The surface in question on demethylrebeccamycin-D-glucose O-methyltransferase, a Streptomyces enzyme, runs from the N-terminal tail and the helix that follows it across to loops from later in the chain. The binder meant to cover it is a 63-residue minibinder.

Target sequence: MGISGEAYDRLSGRLLSGIYRRAADDVCRAPQGALVLDIGTGPGRLLLDIARRRPDLRPHGVDVSASMTERARHNMRQHGHGHRVTIHLAEADAVPLPDACADVVVSTLSMHHWTDVPEAVTEMTRVLRPGGRIVIHDFRATSDEPLNRTVAARPEFAGRTVRRTLVTGTPWIPLPLFARMTVERA

Starting binder sequence: DDELDDLVSRALMLVLFDDDFDLKDADEEEVELFEALEEFYDNGPDGEITKKLKKAAKKALKR

A model of the two together, with the target as the first chain:
């Protein structure tokens, strides 16, 4: 066999870290003081990077897993970000935030898990302010059809379409294994 | 190579996001996939390395 759990963690960590870095780069272009929502935040890996790089941002995370939200909250406290980063235990289709409050809604390696992509996208649209944007990174094999269909049906996007670009996750695997999907709300 | 990229992406999605996220001993197909990926990284694409990676990805998808 030859591969231990340590080797598996190292390989998966190397693969995944690059895509989270891409997501953080996208978020950190946000305007001063922007509210950022991370859907499927897990242990808060992206939110830690955002909070460190841009102390002016207002990061929020949502995850359905109680254990993941507890890990995320612990991580924020451990790094001194407990006051600025808010973690919500919630479904992607029932985000506990007001209409039109978010400047950026991001999701990374999460959409392929969603049981109801149209409902989640509808909720992301509700919380996103006019002029804000959605940024999703997932495996290239993940279907984007429910995302595309939902965006096409919603007047908030004013006929805009999702822009899809294949991207590499890390330099050590120079294969475009991921898709970056973006759309701006009108 | 779109076929290679798609196969590897699909295989990794299956393997890395299995319901069991606690790291455990990798099964034979997972080992083979990760070894083929490391060889691809270390040596770059050539016909045999690409063939091995495609084969490993297909095996992972079938399990």
């Amino acid at each position: 066999m030859g591969i231990s759990g340590e080797a598996y963690d190292r390989l998966s960590g190397r693969l995944l870290s690059g895509i989270y870095r891409r997501a953080a780069d996208d978020v950190c272009r946000a305007p001063q003081g922007a509210l950022v929502l991370d859907i499927g935040t897990g242990p808060g890996r992206l939110l830690l990077d955002i909070a460190r790089r841009r102390p002016d941002l207002r990061p929020h995370g949502v995850d359905v897993s109680a254990s993941m939200t507890e890990r995320a909250r612990h991580n924020m406290r451990q790094h001194g970000h407990g006051h600025r980063v808010t973690i919500h235990l919630a479904e992607a289709d029932a985000v506990p935030l007001p209409d039109a409050c978010a400047d950026v809604v991001v999701s990374t390696l999460s959409m392929h898990h969603w049981t109801d992509v149209p409902e989640a996208v509808t909720e992301m649209t509700r919380v996103l302010r006019p002029g804000g944007r959605i940024v999703i990174h997932d495996f290239r094999a993940t279907s984007d059809e429910p995302l595309n269909r939902t965006v096409a049906a919603r007047p908030e996007f004013a006929g805009r379409t999702v822009r899809r670009t294949l991207v590499t996750g890390t330099p050590w695997i120079p294969l475009p294994l991921f898709a970056r999907m973006t759309v701006e709300r009108a | 190579d779109d076929e290679l990229d798609d196969l590897v992406s699909r295989a990794l999605m299956l393997v890395l996001f299995d319901d069991d996220f606690d790291l455990k001993d990798a099964d034979e197909e997972e080992v083979e996939l990760f070894e083929a990926l490391e060889e691809f990284y270390d040596n770059g694409p050539d016909g045999e390395i690409t063939k091995k990676l495609k084969k490993a990805a297909k095996k992972a998808l079938k399990r």

Structures and outcomes here are computed, not measured, so every statement about binding is a prediction drawn from a modeled interface. Each mutant carries an edit to the incumbent, the best binder so far, and is compared with it.

The first mutant, p.Leu12Gln, alters helix 1 of the binder. The starting design cannot be placed reliably on the target, so Leu12 has no assignable partners. Predicted affinity falls, and the edit is dropped. The mutant's placement is just as uncertain, so contacts offer no explanation, though a polar amide may be a poor substitute for a hydrophobic side chain here.

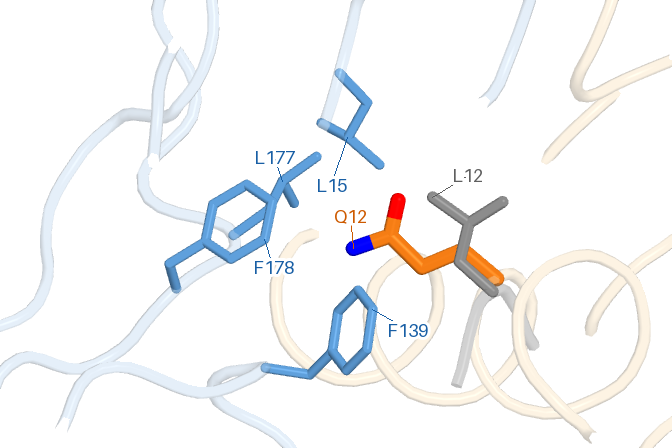
The p.Leu12Gln site, with the old side chain in gray, the new one in orange, and target Leu15, Phe139, Leu177 and Phe178 in blue. Each close-up shows one of several predicted models, with close polar atoms joined by dashes; the discussion ignores those that don't recur across predictions.

In helix 2, p.Glu35Val replaces an acidic residue, whose contacts are likewise unknown, with a small branched hydrocarbon. Predicted affinity holds steady. The binder still has no dependable position on the target, and Glu35 stays.

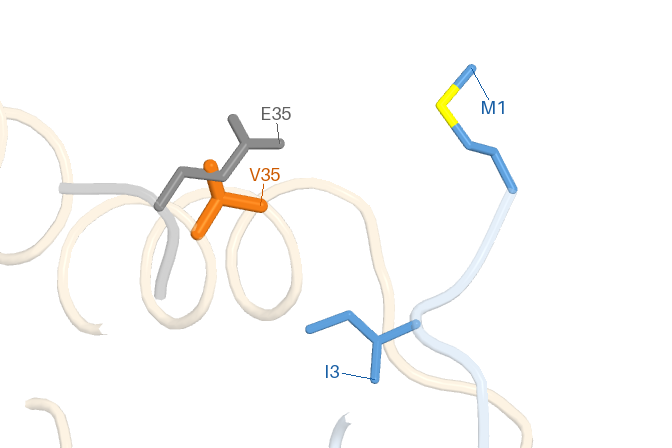
The p.Glu35Val site, with target Met1 and Ile3.

The edit p.Phe21Tyr adds a hydroxyl to a ring in the loop between helices 1 and 2, again with no trustworthy contacts beforehand. There is no real change in predicted affinity. Tyr21 does rest against target Tyr8 in the mutant's model, but this brings no clear advantage, and the incumbent keeps phenylalanine.

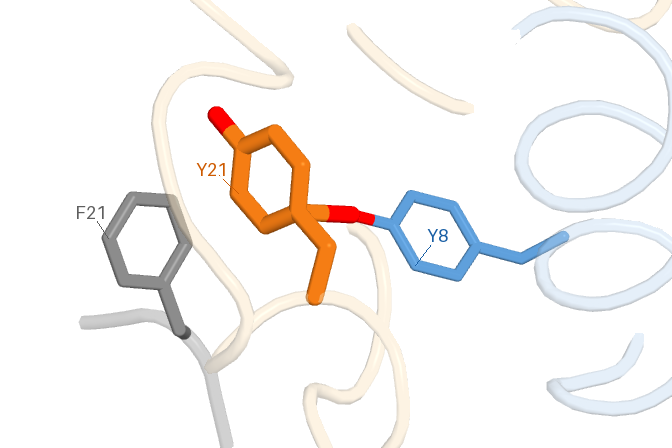
The p.Phe21Tyr site beside target Tyr8, with the old binder laid onto the new pose.

With p.Phe34Leu, an aromatic residue of helix 2, its partners undefined, becomes a smaller aliphatic one. Predicted affinity stays level. Neither version docks convincingly, so the comparison says little about what this position needs, and the edit is set aside.

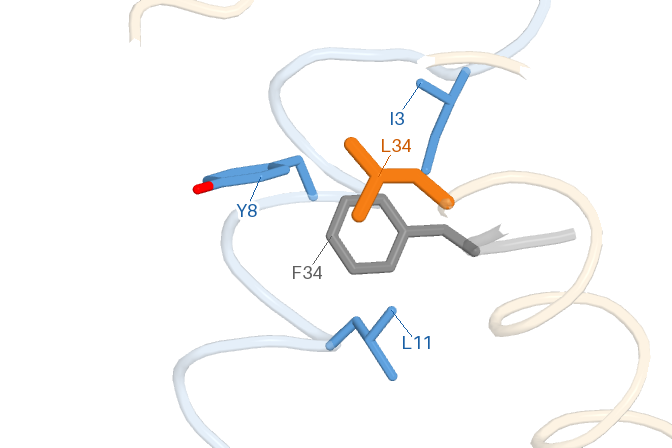
The p.Phe34Leu site, with target Ile3, Tyr8 and Leu11.

Back in the loop, p.Leu23Pro replaces a leucine that has no established target contacts. Predicted affinity rises sharply, and this mutant becomes the incumbent. The binder now has a well-defined placement, in which Pro23 lies against target Ile3 and Tyr8 and forms a main-chain hydrogen bond with the backbone of Ile3. Proline restricts backbone rotation, so it probably holds the loop in a shape that fits the target's N-terminal segment.

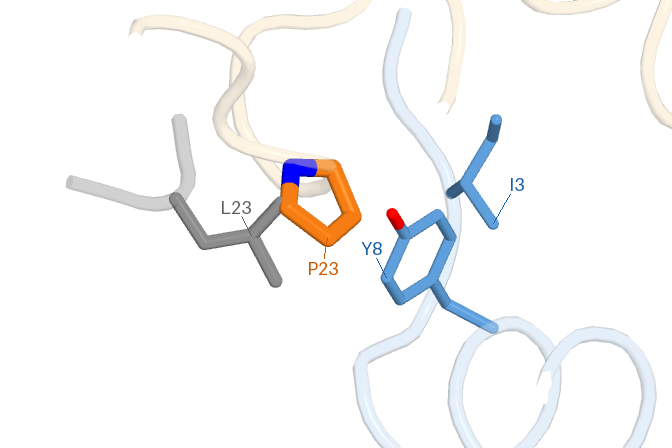
The p.Leu23Pro site beside target Ile3 and Tyr8, with the old binder laid onto the new pose.

The edit p.Phe34Leu now recurs on the Pro23 background, where binder Phe34 touches target Ile3, Ala7, Tyr8 and Leu11. Predicted affinity is about the same, so Phe34 remains. Leucine reaches only Ile3 and Leu11. Elsewhere, binder Tyr41 moves from target Leu15 to Trp172, and binder Asp42 loses its salt bridge to target Arg14. A smaller hydrophobic side chain appears to be enough for this patch.

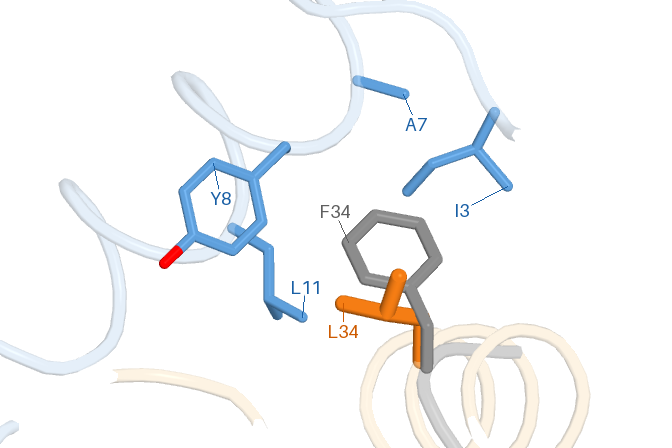
The p.Phe34Leu site, with target Ile3, Ala7, Tyr8 and Leu11.

In helix 1, p.Phe17Ser removes a ring that nestles among target Tyr8, Ser12, Leu15, Leu16 and Phe139. The result is a fall in predicted affinity, and the incumbent stands. Ser17 still touches Phe139 and forms hydrogen bonds to target His112 and His113, while binder Leu16 picks up packing against target Tyr8 and Ser12. These new contacts apparently cannot make up for a large ring buried in a mostly hydrophobic pocket.

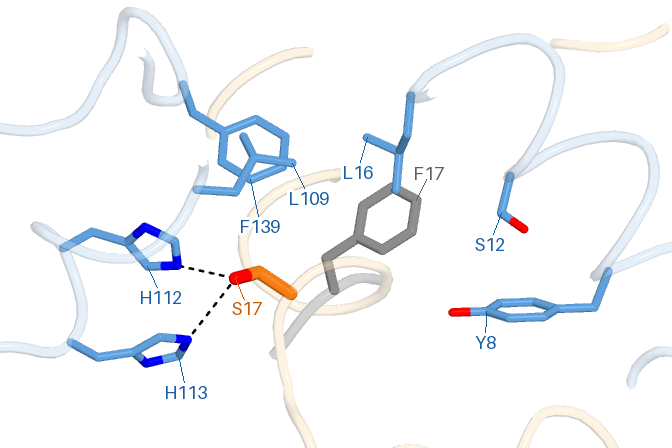
The p.Phe17Ser site, with target Tyr8, Ser12, Leu16, His112, His113 and Phe139.

The mutant p.Asp19Leu changes a loop residue that hydrogen bonds to target His113. Predicted affinity hardly moves. Leu19 leans on the same histidine, suggesting that nonpolar contact roughly replaces the value of the hydrogen bond. Asp19 is retained.

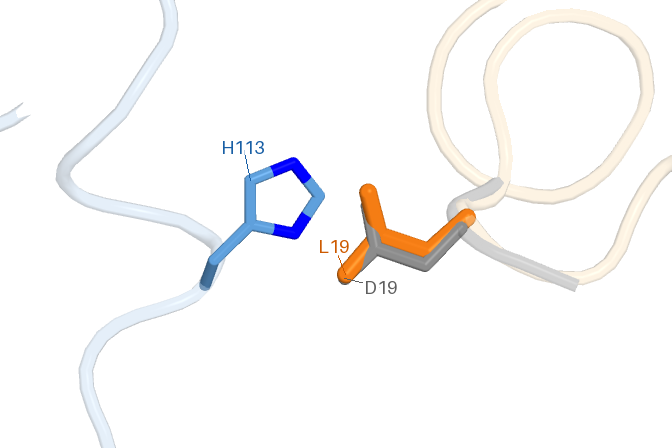
The p.Asp19Leu site, with target His113.

The edit p.Leu16Ser affects a helix 1 residue whose link to the target is a hydrogen bond from its backbone to Tyr8. Predicted affinity is essentially unchanged, and the edit is not kept. Ser16 makes no lasting target contact, but the backbone of binder Phe17 takes over the bond to Tyr8. The leucine side chain thus seems to contribute little.

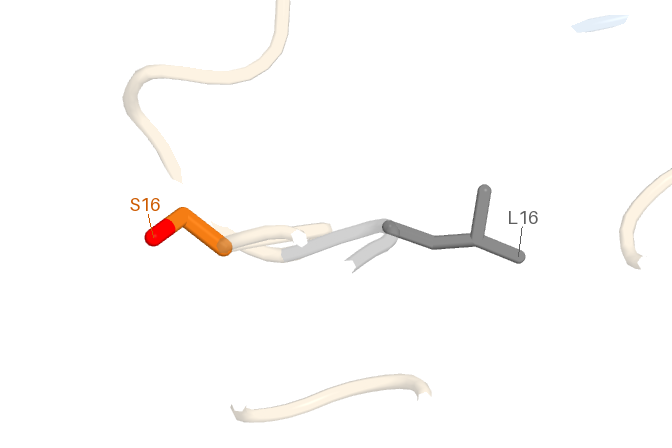
The p.Leu16Ser site, with the old binder laid onto the new pose and no target residue near enough to draw.

In the loop, p.Asp27Ser removes the charge from a residue that only grazes target Met1. This leaves predicted affinity where it was, and the incumbent with it. Ser27 has no stable partner on the target, as suits a position at the rim. Binder Ala26 loses its contacts with target Gly2 while binder Glu38 gains a salt bridge to target Arg10, changes that may be minor or may cancel.

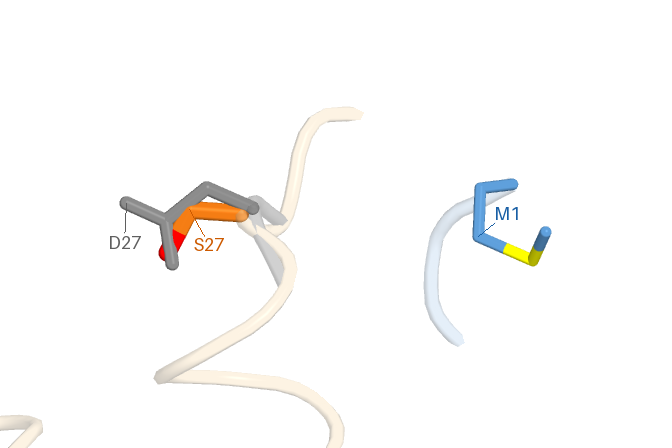
The p.Asp27Ser site, with target Met1.

Next door, p.Ala26Val enlarges a residue that sits against target Gly2 and Ile3 and shares a backbone hydrogen bond with Gly2. Predicted affinity falls steeply, so alanine stays. Val26 merely brushes Ile3, and the disturbance spreads: binder Leu12 loses target Phe139, and binder Phe17 loses target Tyr8. The branched side chain is probably too bulky for so close an approach and shifts the binder on the surface.

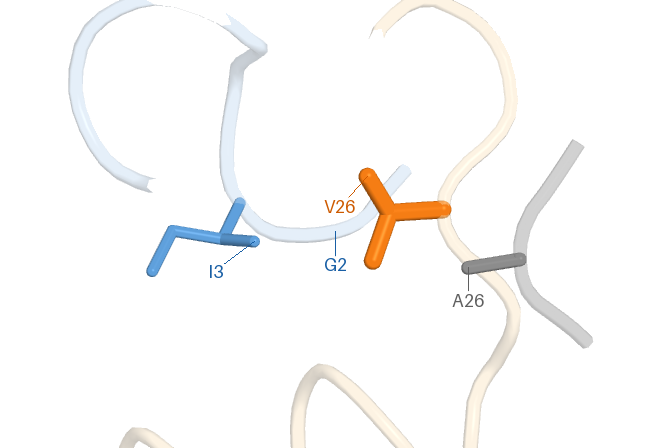
The p.Ala26Val site, with target Gly2 and Ile3.

With p.Met13Ala, helix 1 gives up a long side chain that spans target His112, Phe139, Ala141 and Thr142. Predicted affinity falls, and Met13 is kept. Of those partners, Ala13 reaches only Phe139. Flexible methionine likely fills an uneven stretch of surface that a methyl group leaves bare.

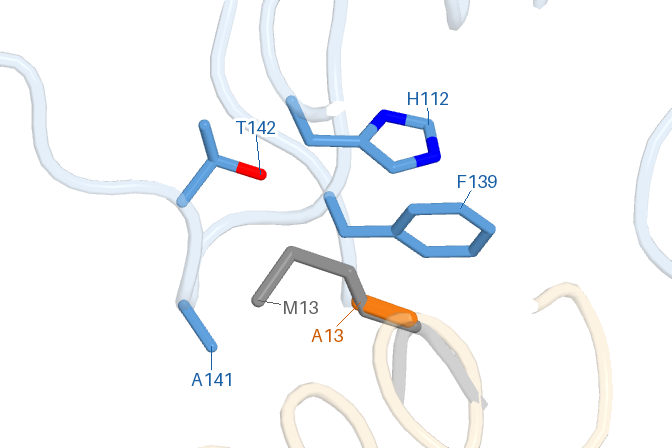
The p.Met13Ala site, with target His112, Phe139, Ala141 and Thr142.

Near the start of helix 1, p.Asp5Ala replaces a residue that forms a salt bridge with target Arg140 and touches both it and Pro176. Predicted affinity rises, and the edit joins Pro23 in the incumbent. Ala5 lacks the salt bridge but keeps both neighbors and adds target Leu175, which binder Leu4 now also reaches. A small nonpolar residue may let the helix settle against this hydrophobic loop without the cost of stripping water from a carboxylate.

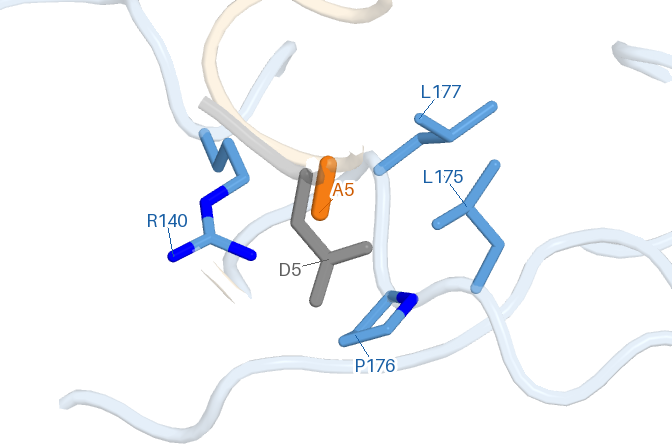
The p.Asp5Ala site, with target Arg140, Leu175, Pro176 and Leu177.

The mutant p.Phe21Thr puts a small polar residue in place of the loop ring that, in the incumbent, rests on target Tyr8. A large fall in predicted affinity follows, and the edit is discarded. Thr21 holds no steady contact, and hydrogen bonds from binder Ser9 to target Ala141 and from binder Leu16 to target Tyr8 disappear. The ring may help seat helix 1 as well as the loop.

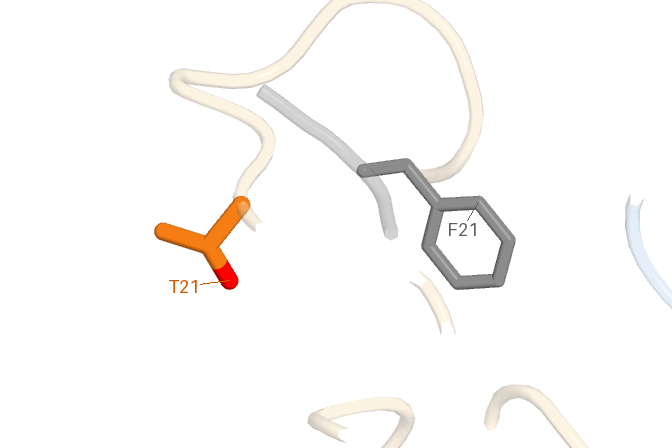
The p.Phe21Thr site, with the old binder laid onto the new pose and no target residue near enough to draw.

At the same position, p.Phe21Val exchanges the ring on target Tyr8 for a nonpolar side chain of threonine's shape. Predicted affinity again falls far, and Phe21 stays. Val21 finds no consistent partner, and the same hydrogen bonds are lost. Since tyrosine is tolerated, albeit in the starting design, the position seems to need the reach or flat face of a ring, and hydrophobicity alone does not suffice.

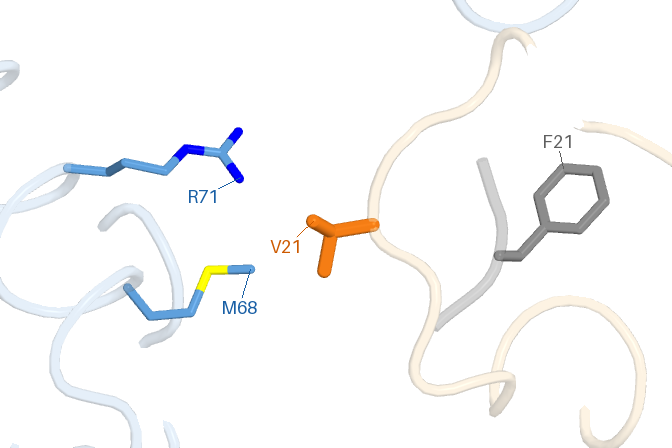
The p.Phe21Val site and target Met68 and Arg71, with the old binder laid onto the new pose.

In helix 2, p.Phe40Met replaces a ring lying against target Ile173 and Leu175. Predicted affinity rises, and the edit is carried forward. Met40 contacts target Trp172 and Ile173. Binder Leu37 gains target Leu15, while binder Tyr41 moves from target Leu15 and Ile173 to Arg14 and Trp172. The more pliable side chain plausibly lets this face of the helix repack more favorably.

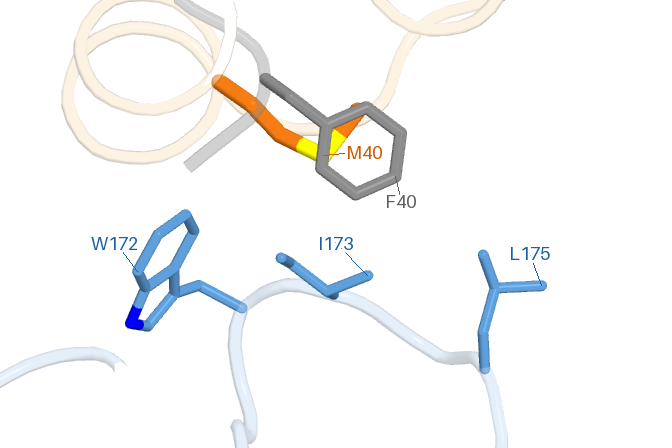
The p.Phe40Met site, with target Trp172, Ile173 and Leu175.

The best design overall is p.Asp5Ala + p.Leu23Pro + p.Phe40Met. Its predicted affinity is far above that of the start, and its interface is modeled with confidence.

Final binder sequence: DDELADLVSRALMLVLFDDDFDPKDADEEEVELFEALEEMYDNGPDGEITKKLKKAAKKALKR

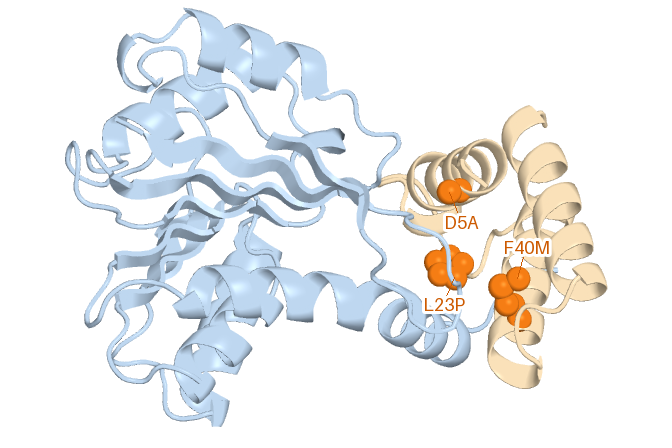
The whole final complex, with the target in pale blue, the binder in pale orange and the side chains that differ from the start as orange spheres.

Against this target, the predictions favor above all a binder loop that fits closely around target Gly2, Ile3 and Tyr8. That means proline at binder position 23, an aromatic ring at 21 and a residue as small as alanine at 26. Along helix 1 they favor substantial hydrophobic side chains, Leu12, Met13 and Phe17, gathered around target Phe139. Facing the target's hydrophobic loop from Trp172 to Leu177, they prefer alanine to aspartate at binder position 5, and methionine to phenylalanine at 40.

Binder positions 16, 19, 27 and 34 tolerate the substitutions tried, as does 35, though it is tested only in the uncertainly placed start. The changes to avoid are short branched residues at 21, extra bulk at 26, and small or polar replacements in the hydrophobic cluster of helix 1. On this surface, predicted affinity tends to follow well-fitted nonpolar packing more than added side-chain hydrogen bonds or salt bridges.